# Mutating an antibody against an Erwinia billingiae protein

A phenylalanine sits one residue from the end of our target, a putative phage-related protein from Erwinia billingiae. The starting antibody rests its heavy-chain CDR-H3 loop against this ring, while its light chain meets a stretch around a short helix.

Target: MVFNDLERYRTKKIVEQFVELHRPPVSIRSLVDITYAIAGQTVELIEIRPSLGNKYSFAKIVYVRTKDVWMVYRTDSRANWRPYDVARTLEAALRMIGTDARECFFG

Starting antibody: VH: EVQLVESGGGVVQPGGSLRLSCVASGFTVSEYAMNWVRQAPGKGLEWVAFVLQDENEKYYAESVRGRFTISRDDSKNTVFLQMDSLRPEDTAIYYCAKRGGKRLIGPRFLALAHWGQGTLVTVSS VL: QSALTQPASVSGSPGQSITISCTGTTSELGEDDPVSWYQQHPGKAPKAIIFDVSKRPSGISNRFSGSKFGNTASLTISGLQAEDEADYYCAAFDSKHRTLFGGGTKVTVL

The predicted pose of the binder on its target:
């Protein structure tokens, strides 16, 4: 299952705004930054290590069309995905991640 | 339970060398950015060097560049500061310090969350 | 070597509030640059009391608060107590990937 073109465009715009708001300070961006990827009905938030070229996904948001909900996942210490919470909208899912009440995403 | 214990300080002549050690417990050093900070007697704090989780990423204050080398031995959970061509102005208490979080994108990274007790280095004739 | 600018000393009476300033250039303490604060009692190692401008590590009293406006960060100590008598340092992480400390402020409780 994948987003149609309108859904993908809207998802991209919302995620880009979130990413820009939560980028590391300018002073550290040469060491670390964040970006995103959209594949199928999944959004991944990605930590980039510019000097090393490494990438680490730190959050995943999956749209479940049959239930009309967004599933939020965190990584564990072995980089495996673990359920975090469920949201009714993409914006609410991203707000959970940005608030980071349990210190699972940004710390 | 986080502890940092520095050792290897002492009295040396100008031009001499010392190797400081910082043994960590309660966390794994390779998972955090590790730092050396010094404080001359009666003076303020001066950052000296840090190493990121990737040991190839090392950074130095201009005052010590080319003379000091930060390194670590992950098997012993220990951070080192090799100090060469020592000068009287290097006289200070040297602290080992740990950055706050594993995640470089997180708000805790830029803070020095845990500090050791320090080890005194005296450079005098 | 440059340092962030702090007053040399600040004093207050028990129960009062005091504020310590920390000023840098735009490249040191610009609008988006965080600041941290450290408390150091005589003969002791520094201890982090504020990170990311205004956040407190676990175990730090809510009497300590931080803010930043423009290129100036402020540490406020409310309900001043004798144990608050110490040296206080601000720090920033500049674009040359170094930690830059302030010169330090001695707080005296009268």
């Amino acid at each position: 299952m994948v987003f149609n073109d309108l859904e993908r465009y809207r998802t991209k715009k919302i995620v880009e705004q979130f990413v820009e708001l939560h980028r590391p300070p300018v002073s550290i961006r040469s060491l670390v930054d964040i970006t995103y990827a959209i594949a199928g009905q999944t959004v991944e938030l990605i930590e980039i290590r510019p000097s090393l070229g490494n990438k680490y996904s730190f959050a995943k948001i999956v749209y479940v069309r049959t239930k009309d909900v967004w599933m939020v996942y965190r990584t564990d210490s072995r980089a495996n995905w673990r359920p975090y919470d469920v949201a009714r909208t993409l914006e609410a899912a991203l707000r959970m991640i940005g608030t980071d009440a349990r210190e699972c995403f940004f710390g | 339970e986080v502890q940092l214990v520095e050792s290897g300080g002492g009295v040396v002549q100008p031009g001499g060398s010392l190797r400081l050690s910082c043994v960590a417990s309660g966390f794994t050093v390779s998972e955090y950015a590790m730092n050396w900070v010094r404080q001359a007697p009666g003076k303020g704090l001066e950052w000296v060097a840090f190493v990121l989780q990737d040991e190839n990423e090392k950074y130095y204050a201009e005052s010590v560049r080319g003379r000091f080398t930060i390194s670590r031995d992950d098997s012993k959970n220990t951070v080192f500061l090799q100090m060469d061509s020592l000068r009287p102005e290097d006289t200070a208490i040297y602290y080992c310090a740990k950055r706050g979080g594993k995640r470089l994108i997180g708000p805790r990274f830029l803070a020095l969350a845990h500090w050791g007790q320090g080890t005194l280095v005296t450079v005098s004739s | 070597q440059s340092a962030l600018t702090q007053p040399a000393s600040v004093s207050g009476s028990p129960g009062q509030s005091i504020t310590i300033s920390c000023t840098g250039t735009t490249s040191e303490l610009g609008e988006d640059d965080p600041v941290s604060w450290y408390q150091q009692h005589p003969g002791k190692a520094p201890k982090a009391i504020i990170f990311d401008v205004s956040k407190r590590p676990s175990g730090i009293s809510n009497r300590f608060s931080g803010s930043k406006f423009g290129n100036t960060a402020s540490l406020t100590i409310s309900g001043l107590q004798a144990e608050d008598e110490a040296d206080y340092y601000c720090a920033a992480f500049d674009s040359k990937h170094r930690t830059l400390f302030g010169g330090g402020t001695k707080v005296t409780v009268l």

Every structure here, and every gain, loss or neutral effect, is a computational estimate rather than a measurement. Numbering is sequential along each chain. Each mutant is built on, and compared with, the best design so far, called the reference.

## Heavy-chain R108Y and light-chain H97L

Predicted consequence of R to Y at heavy-chain position 108 and H to L at light-chain position 97: strengthened binding. In CDR-H3, Y108 gives up arginine's salt bridge with target E103, keeps G107 and adds contact with F106. In CDR-L3, L97 loses histidine's hydrogen bond to target S30 but extends from L31 to I28 and V32. Better hydrophobic packing may explain the gain, though neither mutation is tested alone. This mutant becomes the reference.

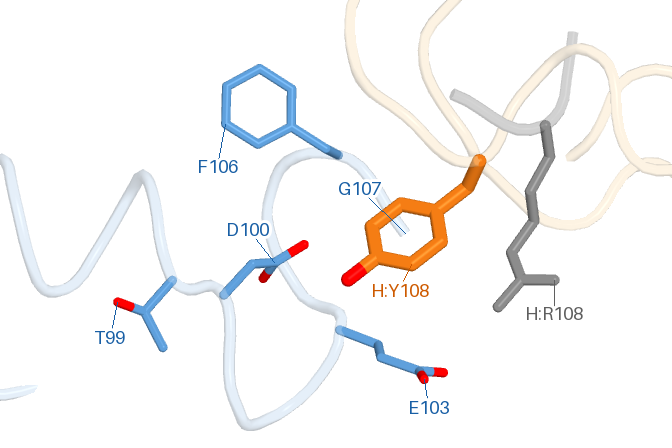
Heavy-chain R108Y near target E103, F106 and G107, with the old side chain gray, the new one orange and target residues blue. Here and below, any dashes link polar atoms that lie close in one sampled model; only those that persist from model to model count as bonds in the text.

## Heavy-chain L52A and R103W

Given L to A at position 52 and R to W at position 103, predicted binding drops sharply. In the reference, L52 in CDR-H2 only grazes target R49, whereas R103 in CDR-H3 forms a salt bridge with E47 and lies against F58 and F106. The mutant cannot be placed confidently. The lost charge is a plausible but unisolated cause.

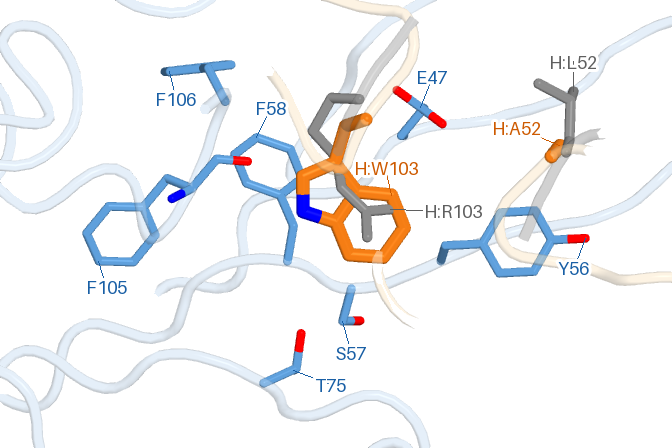
Heavy-chain R103W and L52A with target E47, Y56, F58 and F106.

## Heavy-chain R103I

If R to I at position 103 is introduced alone, the computed verdict is severe impairment. Again no reliable pose emerges. Isoleucine has neither the reach nor the charge to pair with target E47, suggesting that hydrophobicity is not enough here.

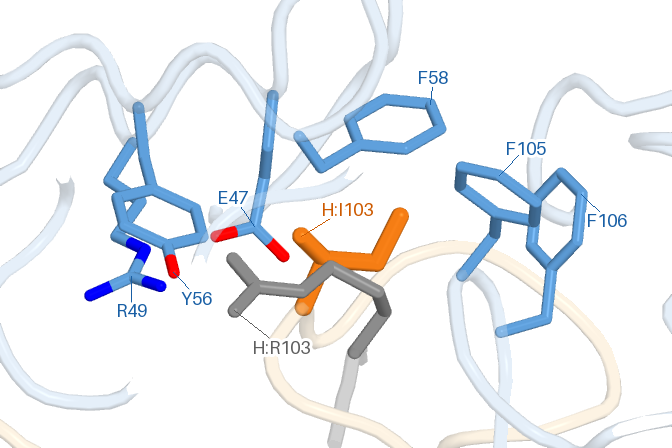
Heavy-chain R103I with target E47, F58 and F106.

## Heavy-chain Y32F and R103F

Expected consequence of Y to F at position 32 and R to F at position 103: greatly weakened binding. Y32 in CDR-H1 merely brushes target G107, and the mutant's pose is uncertain. Every replacement of R103 so far removes its positive charge, the likeliest shared explanation.

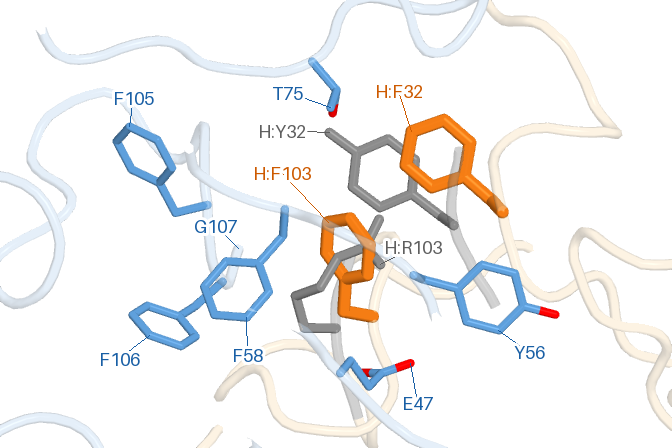
Heavy-chain R103F and Y32F with target E47, F58, F106 and G107.

## Heavy-chain K102H

With K to H at position 102, modelled binding falls steeply. K102 lies against target G107 and makes a backbone hydrogen bond with F106, while H102 hardly reaches either. Heavy-chain R103 and I105 also lose backbone hydrogen bonds, so the ring may unsettle the whole loop.

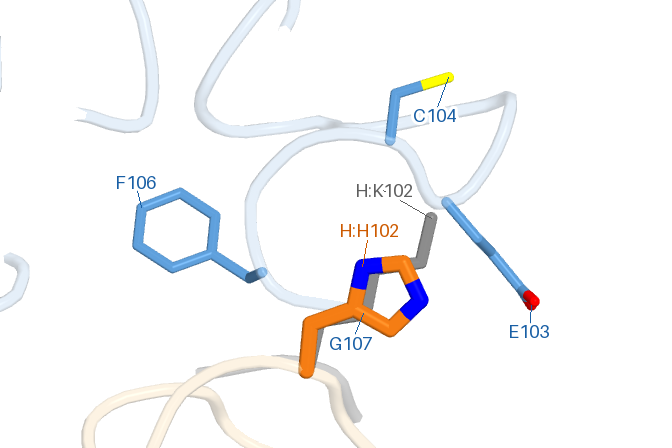
Heavy-chain K102H with target E103, F106 and G107.

## Heavy-chain A33I and A113D

Introduce A to I at position 33 and A to D at position 113, and the prediction is improvement. Neither position, in CDR-H1 and CDR-H3 respectively, steadily touches the target before or after. Heavy-chain R103 trades its contacts with target F106 for a hydrogen bond to the F105 backbone, but the contacts do not clearly explain the gain. Both mutations join the reference.

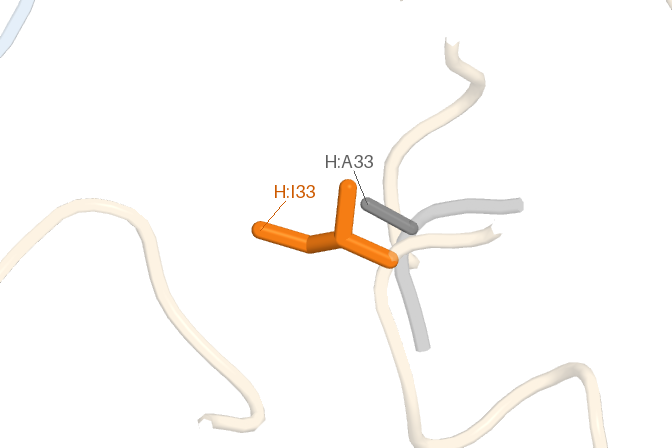
Heavy-chain A33I, with no target residue close enough to draw.

## Heavy-chain L104M

Predicted consequence of L to M at position 104: much weaker binding. Methionine keeps leucine's contact with target V32 and its backbone hydrogen bond to E47. Heavy-chain K102 loses a hydrogen bond to the target E103 backbone, but little else accounts for so large an effect.

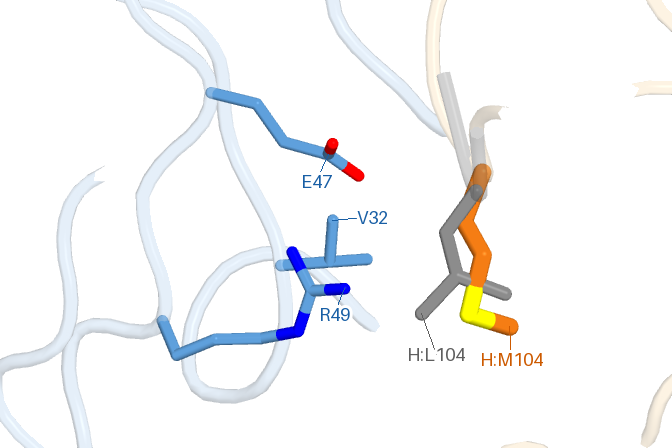
Heavy-chain L104M with target V32, E47 and R49.

## Heavy-chain E57W and light-chain K96V

Given E to W at heavy-chain position 57 and K to V at light-chain position 96, computed binding drops heavily. E57 in CDR-H2 has a salt bridge with target R49 and a hydrogen bond to Y56. W57 instead leans on target L52, the pose shifts, and heavy-chain D54 loses Y56 too. Light-chain position 96 only skims target L31 either way, so the lost polar contacts seem the likelier cause.

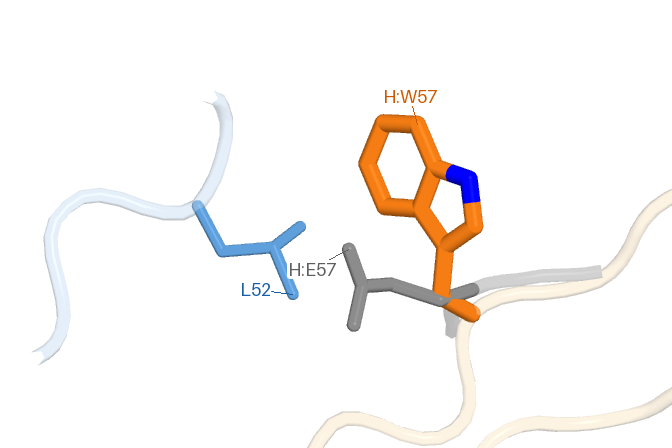
Heavy-chain E57W near target L52, with the old binder laid onto the new pose.

## Heavy-chain G106N

If G to N at position 106 is introduced, the modelled verdict is major impairment. G106 has only slight contact with target H22 and F106, yet the mutant has no dependable pose. CDR-H3 may need glycine's small size or backbone freedom here.

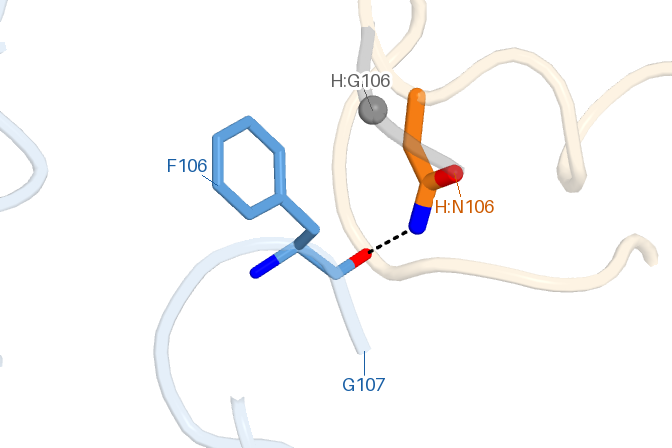
Heavy-chain G106N with target F106 and G107.

## Heavy-chain I105A and light-chain S27H

Expected consequence of I to A at heavy-chain position 105 and S to H at light-chain position 27: substantially weakened binding. A105 still touches target P24 and I34 but loses isoleucine's packing on E47, F58 and F106, probably leaving a hydrophobic pocket underfilled. Light-chain position 27 also loses its backbone hydrogen bond to target S27, so either mutation could contribute.

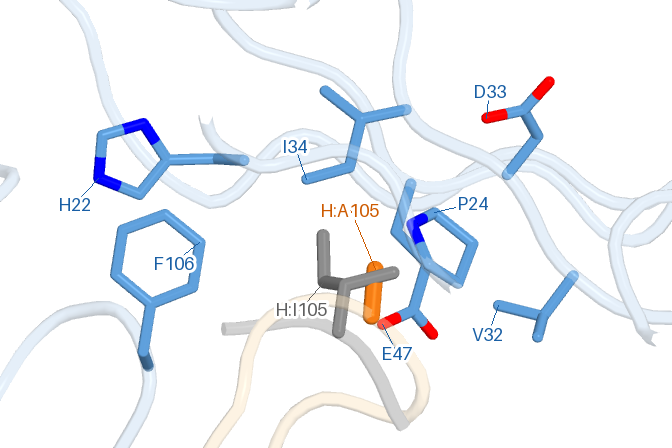
Heavy-chain I105A with target P24, I34, E47 and F106.

## Light-chain D32V and D33Q

With D to V at position 32 and D to Q at position 33, predicted binding drops sharply. Both CDR-L1 aspartates rest on target P25. V32 keeps that contact, while Q33 nearly loses it. This small change does not fully explain the outcome.

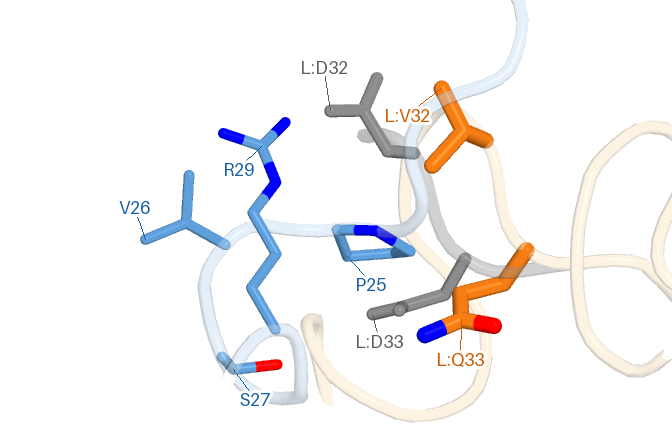
Light-chain D32V and D33Q with target P25, S27 and R29.

## Heavy-chain G101H

Introduce G to H at position 101, and the computed verdict is severe impairment. Histidine packs on target F106, which glycine only brushes, but heavy-chain L104 loses its backbone hydrogen bond to target E47. The added bulk may cost the loop its fit.

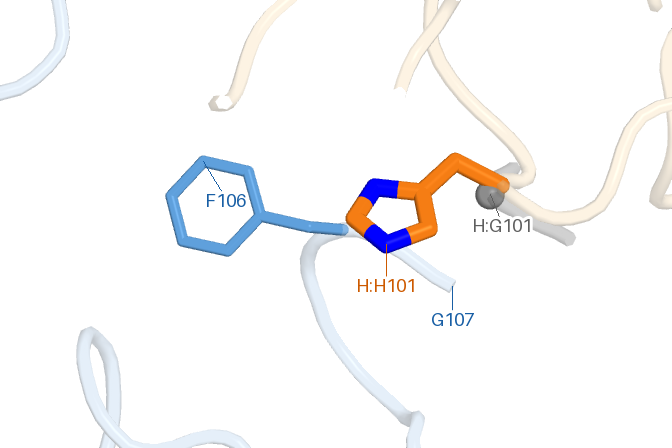
Heavy-chain G101H with target F106 and G107.

## Heavy-chain R99A

Predicted consequence of R to A at position 99: strengthened binding. Neither residue makes steady contact with the target. Heavy-chain R103 gains packing on target F105 and F106, although E57 and I105 lose some packing elsewhere. Removing a bulky charge at the base of CDR-H3 may help the loop settle. This mutant becomes the reference.

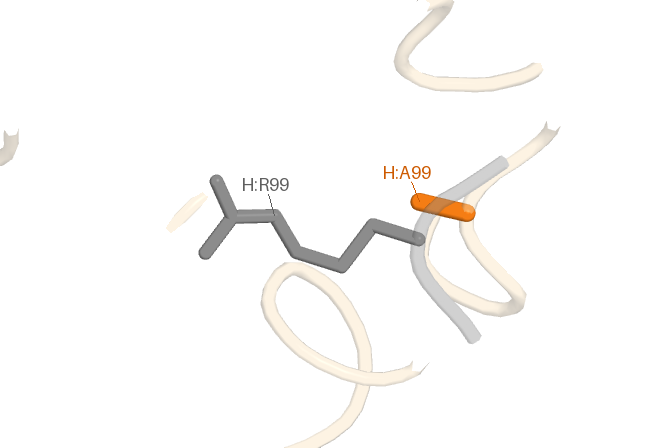
Heavy-chain R99A, with no target residue close enough to draw.

## Light-chain E31D

Given E to D at position 31, modelled binding stays about level. The charge is conserved, and neither CDR-L1 side chain has lasting contact with the target. The reference stays.

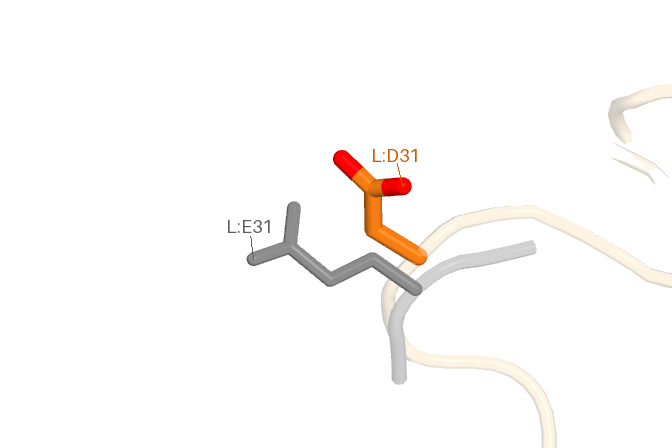
Light-chain E31D, with no target residue close enough to draw.

## Heavy-chain G101L and L104R

If G to L at position 101 and L to R at position 104 are introduced, the expected verdict is major impairment. No trustworthy pose results. Leucine adds bulk beside target F106, and arginine puts a charge where L104 meets target V32. Either could be responsible.

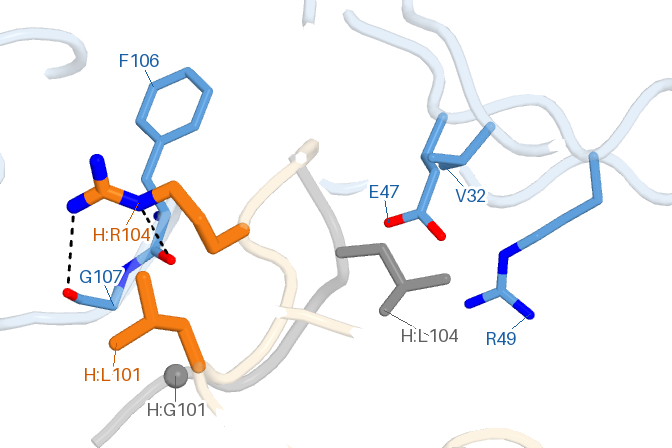
Heavy-chain L104R and G101L with target V32, E47, R49 and F106.

## Light-chain F93Y

Predicted consequence of F to Y at position 93: roughly preserved binding. The CDR-L3 ring keeps target I28 but loses P25, while heavy-chain E57 regains packing on target R49. The hydroxyl seems tolerated without benefit, and F93 stays.

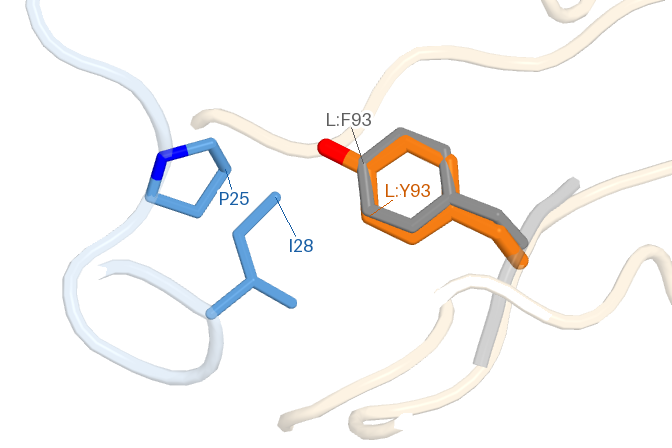
Light-chain F93Y with target P25 and I28.

## Heavy-chain D54E and I105N

With D to E at position 54 and I to N at position 105, computed binding falls steeply. In the reference, D54 hydrogen-bonds to target Y56, and I105 nestles among I34, F58 and F106. The mutant's pose is unresolved. Small, polar asparagine probably suits that pocket poorly, though D54E may contribute.

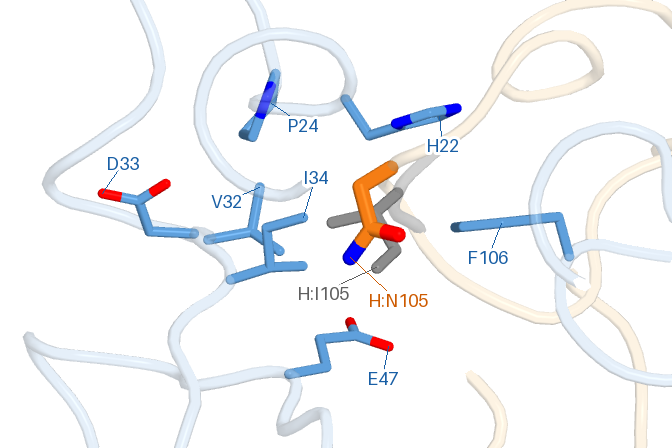
Heavy-chain I105N with target I34, E47 and F106.

## What this target wants from a binder

The best design carries heavy-chain A33I, R99A, R108Y and A113D with light-chain H97L. It has a confidently modelled interface and is predicted to bind far better than the start.

Final antibody: VH: EVQLVESGGGVVQPGGSLRLSCVASGFTVSEYIMNWVRQAPGKGLEWVAFVLQDENEKYYAESVRGRFTISRDDSKNTVFLQMDSLRPEDTAIYYCAKAGGKRLIGPYFLALDHWGQGTLVTVSS VL: QSALTQPASVSGSPGQSITISCTGTTSELGEDDPVSWYQQHPGKAPKAIIFDVSKRPSGISNRFSGSKFGNTASLTISGLQAEDEADYYCAAFDSKLRTLFGGGTKVTVL

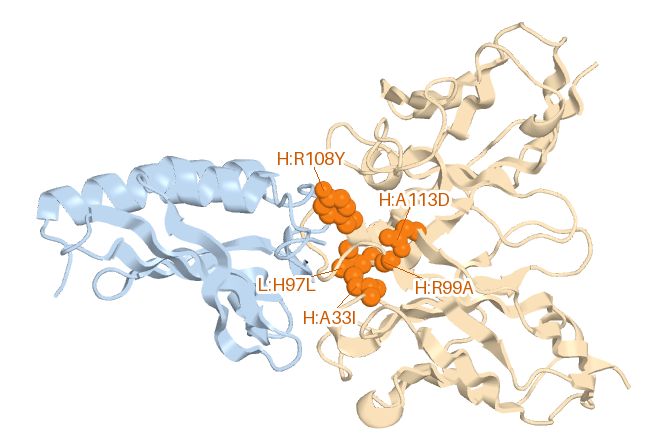
The final complex, with the target pale blue, the binder pale orange and the side chains that differ from the start as orange spheres.

The predictions favor an intact heavy-chain segment from 101 to 106: glycines at both ends, lysine at 102 along the target's tail, arginine at 103 paired with target E47, leucine at 104 on V32, and isoleucine at 105 against I34, F58 and F106.

Around this core, they favor heavy-chain Y108 on target F106 together with light-chain L97 on I28, L31 and V32. Acidic heavy-chain D54 and E57 suit the target's Y56 and R49 patch, while light-chain D32, D33 and an aromatic ring at 93 cover P25 and I28. Heavy-chain positions without steady target contact also matter, with A99 and the I33 and D113 pair preferred.

The predictions argue against enlarging either CDR-H3 glycine, replacing R103 with a hydrophobic residue, shrinking I105, or removing the acidic side chains at the interface.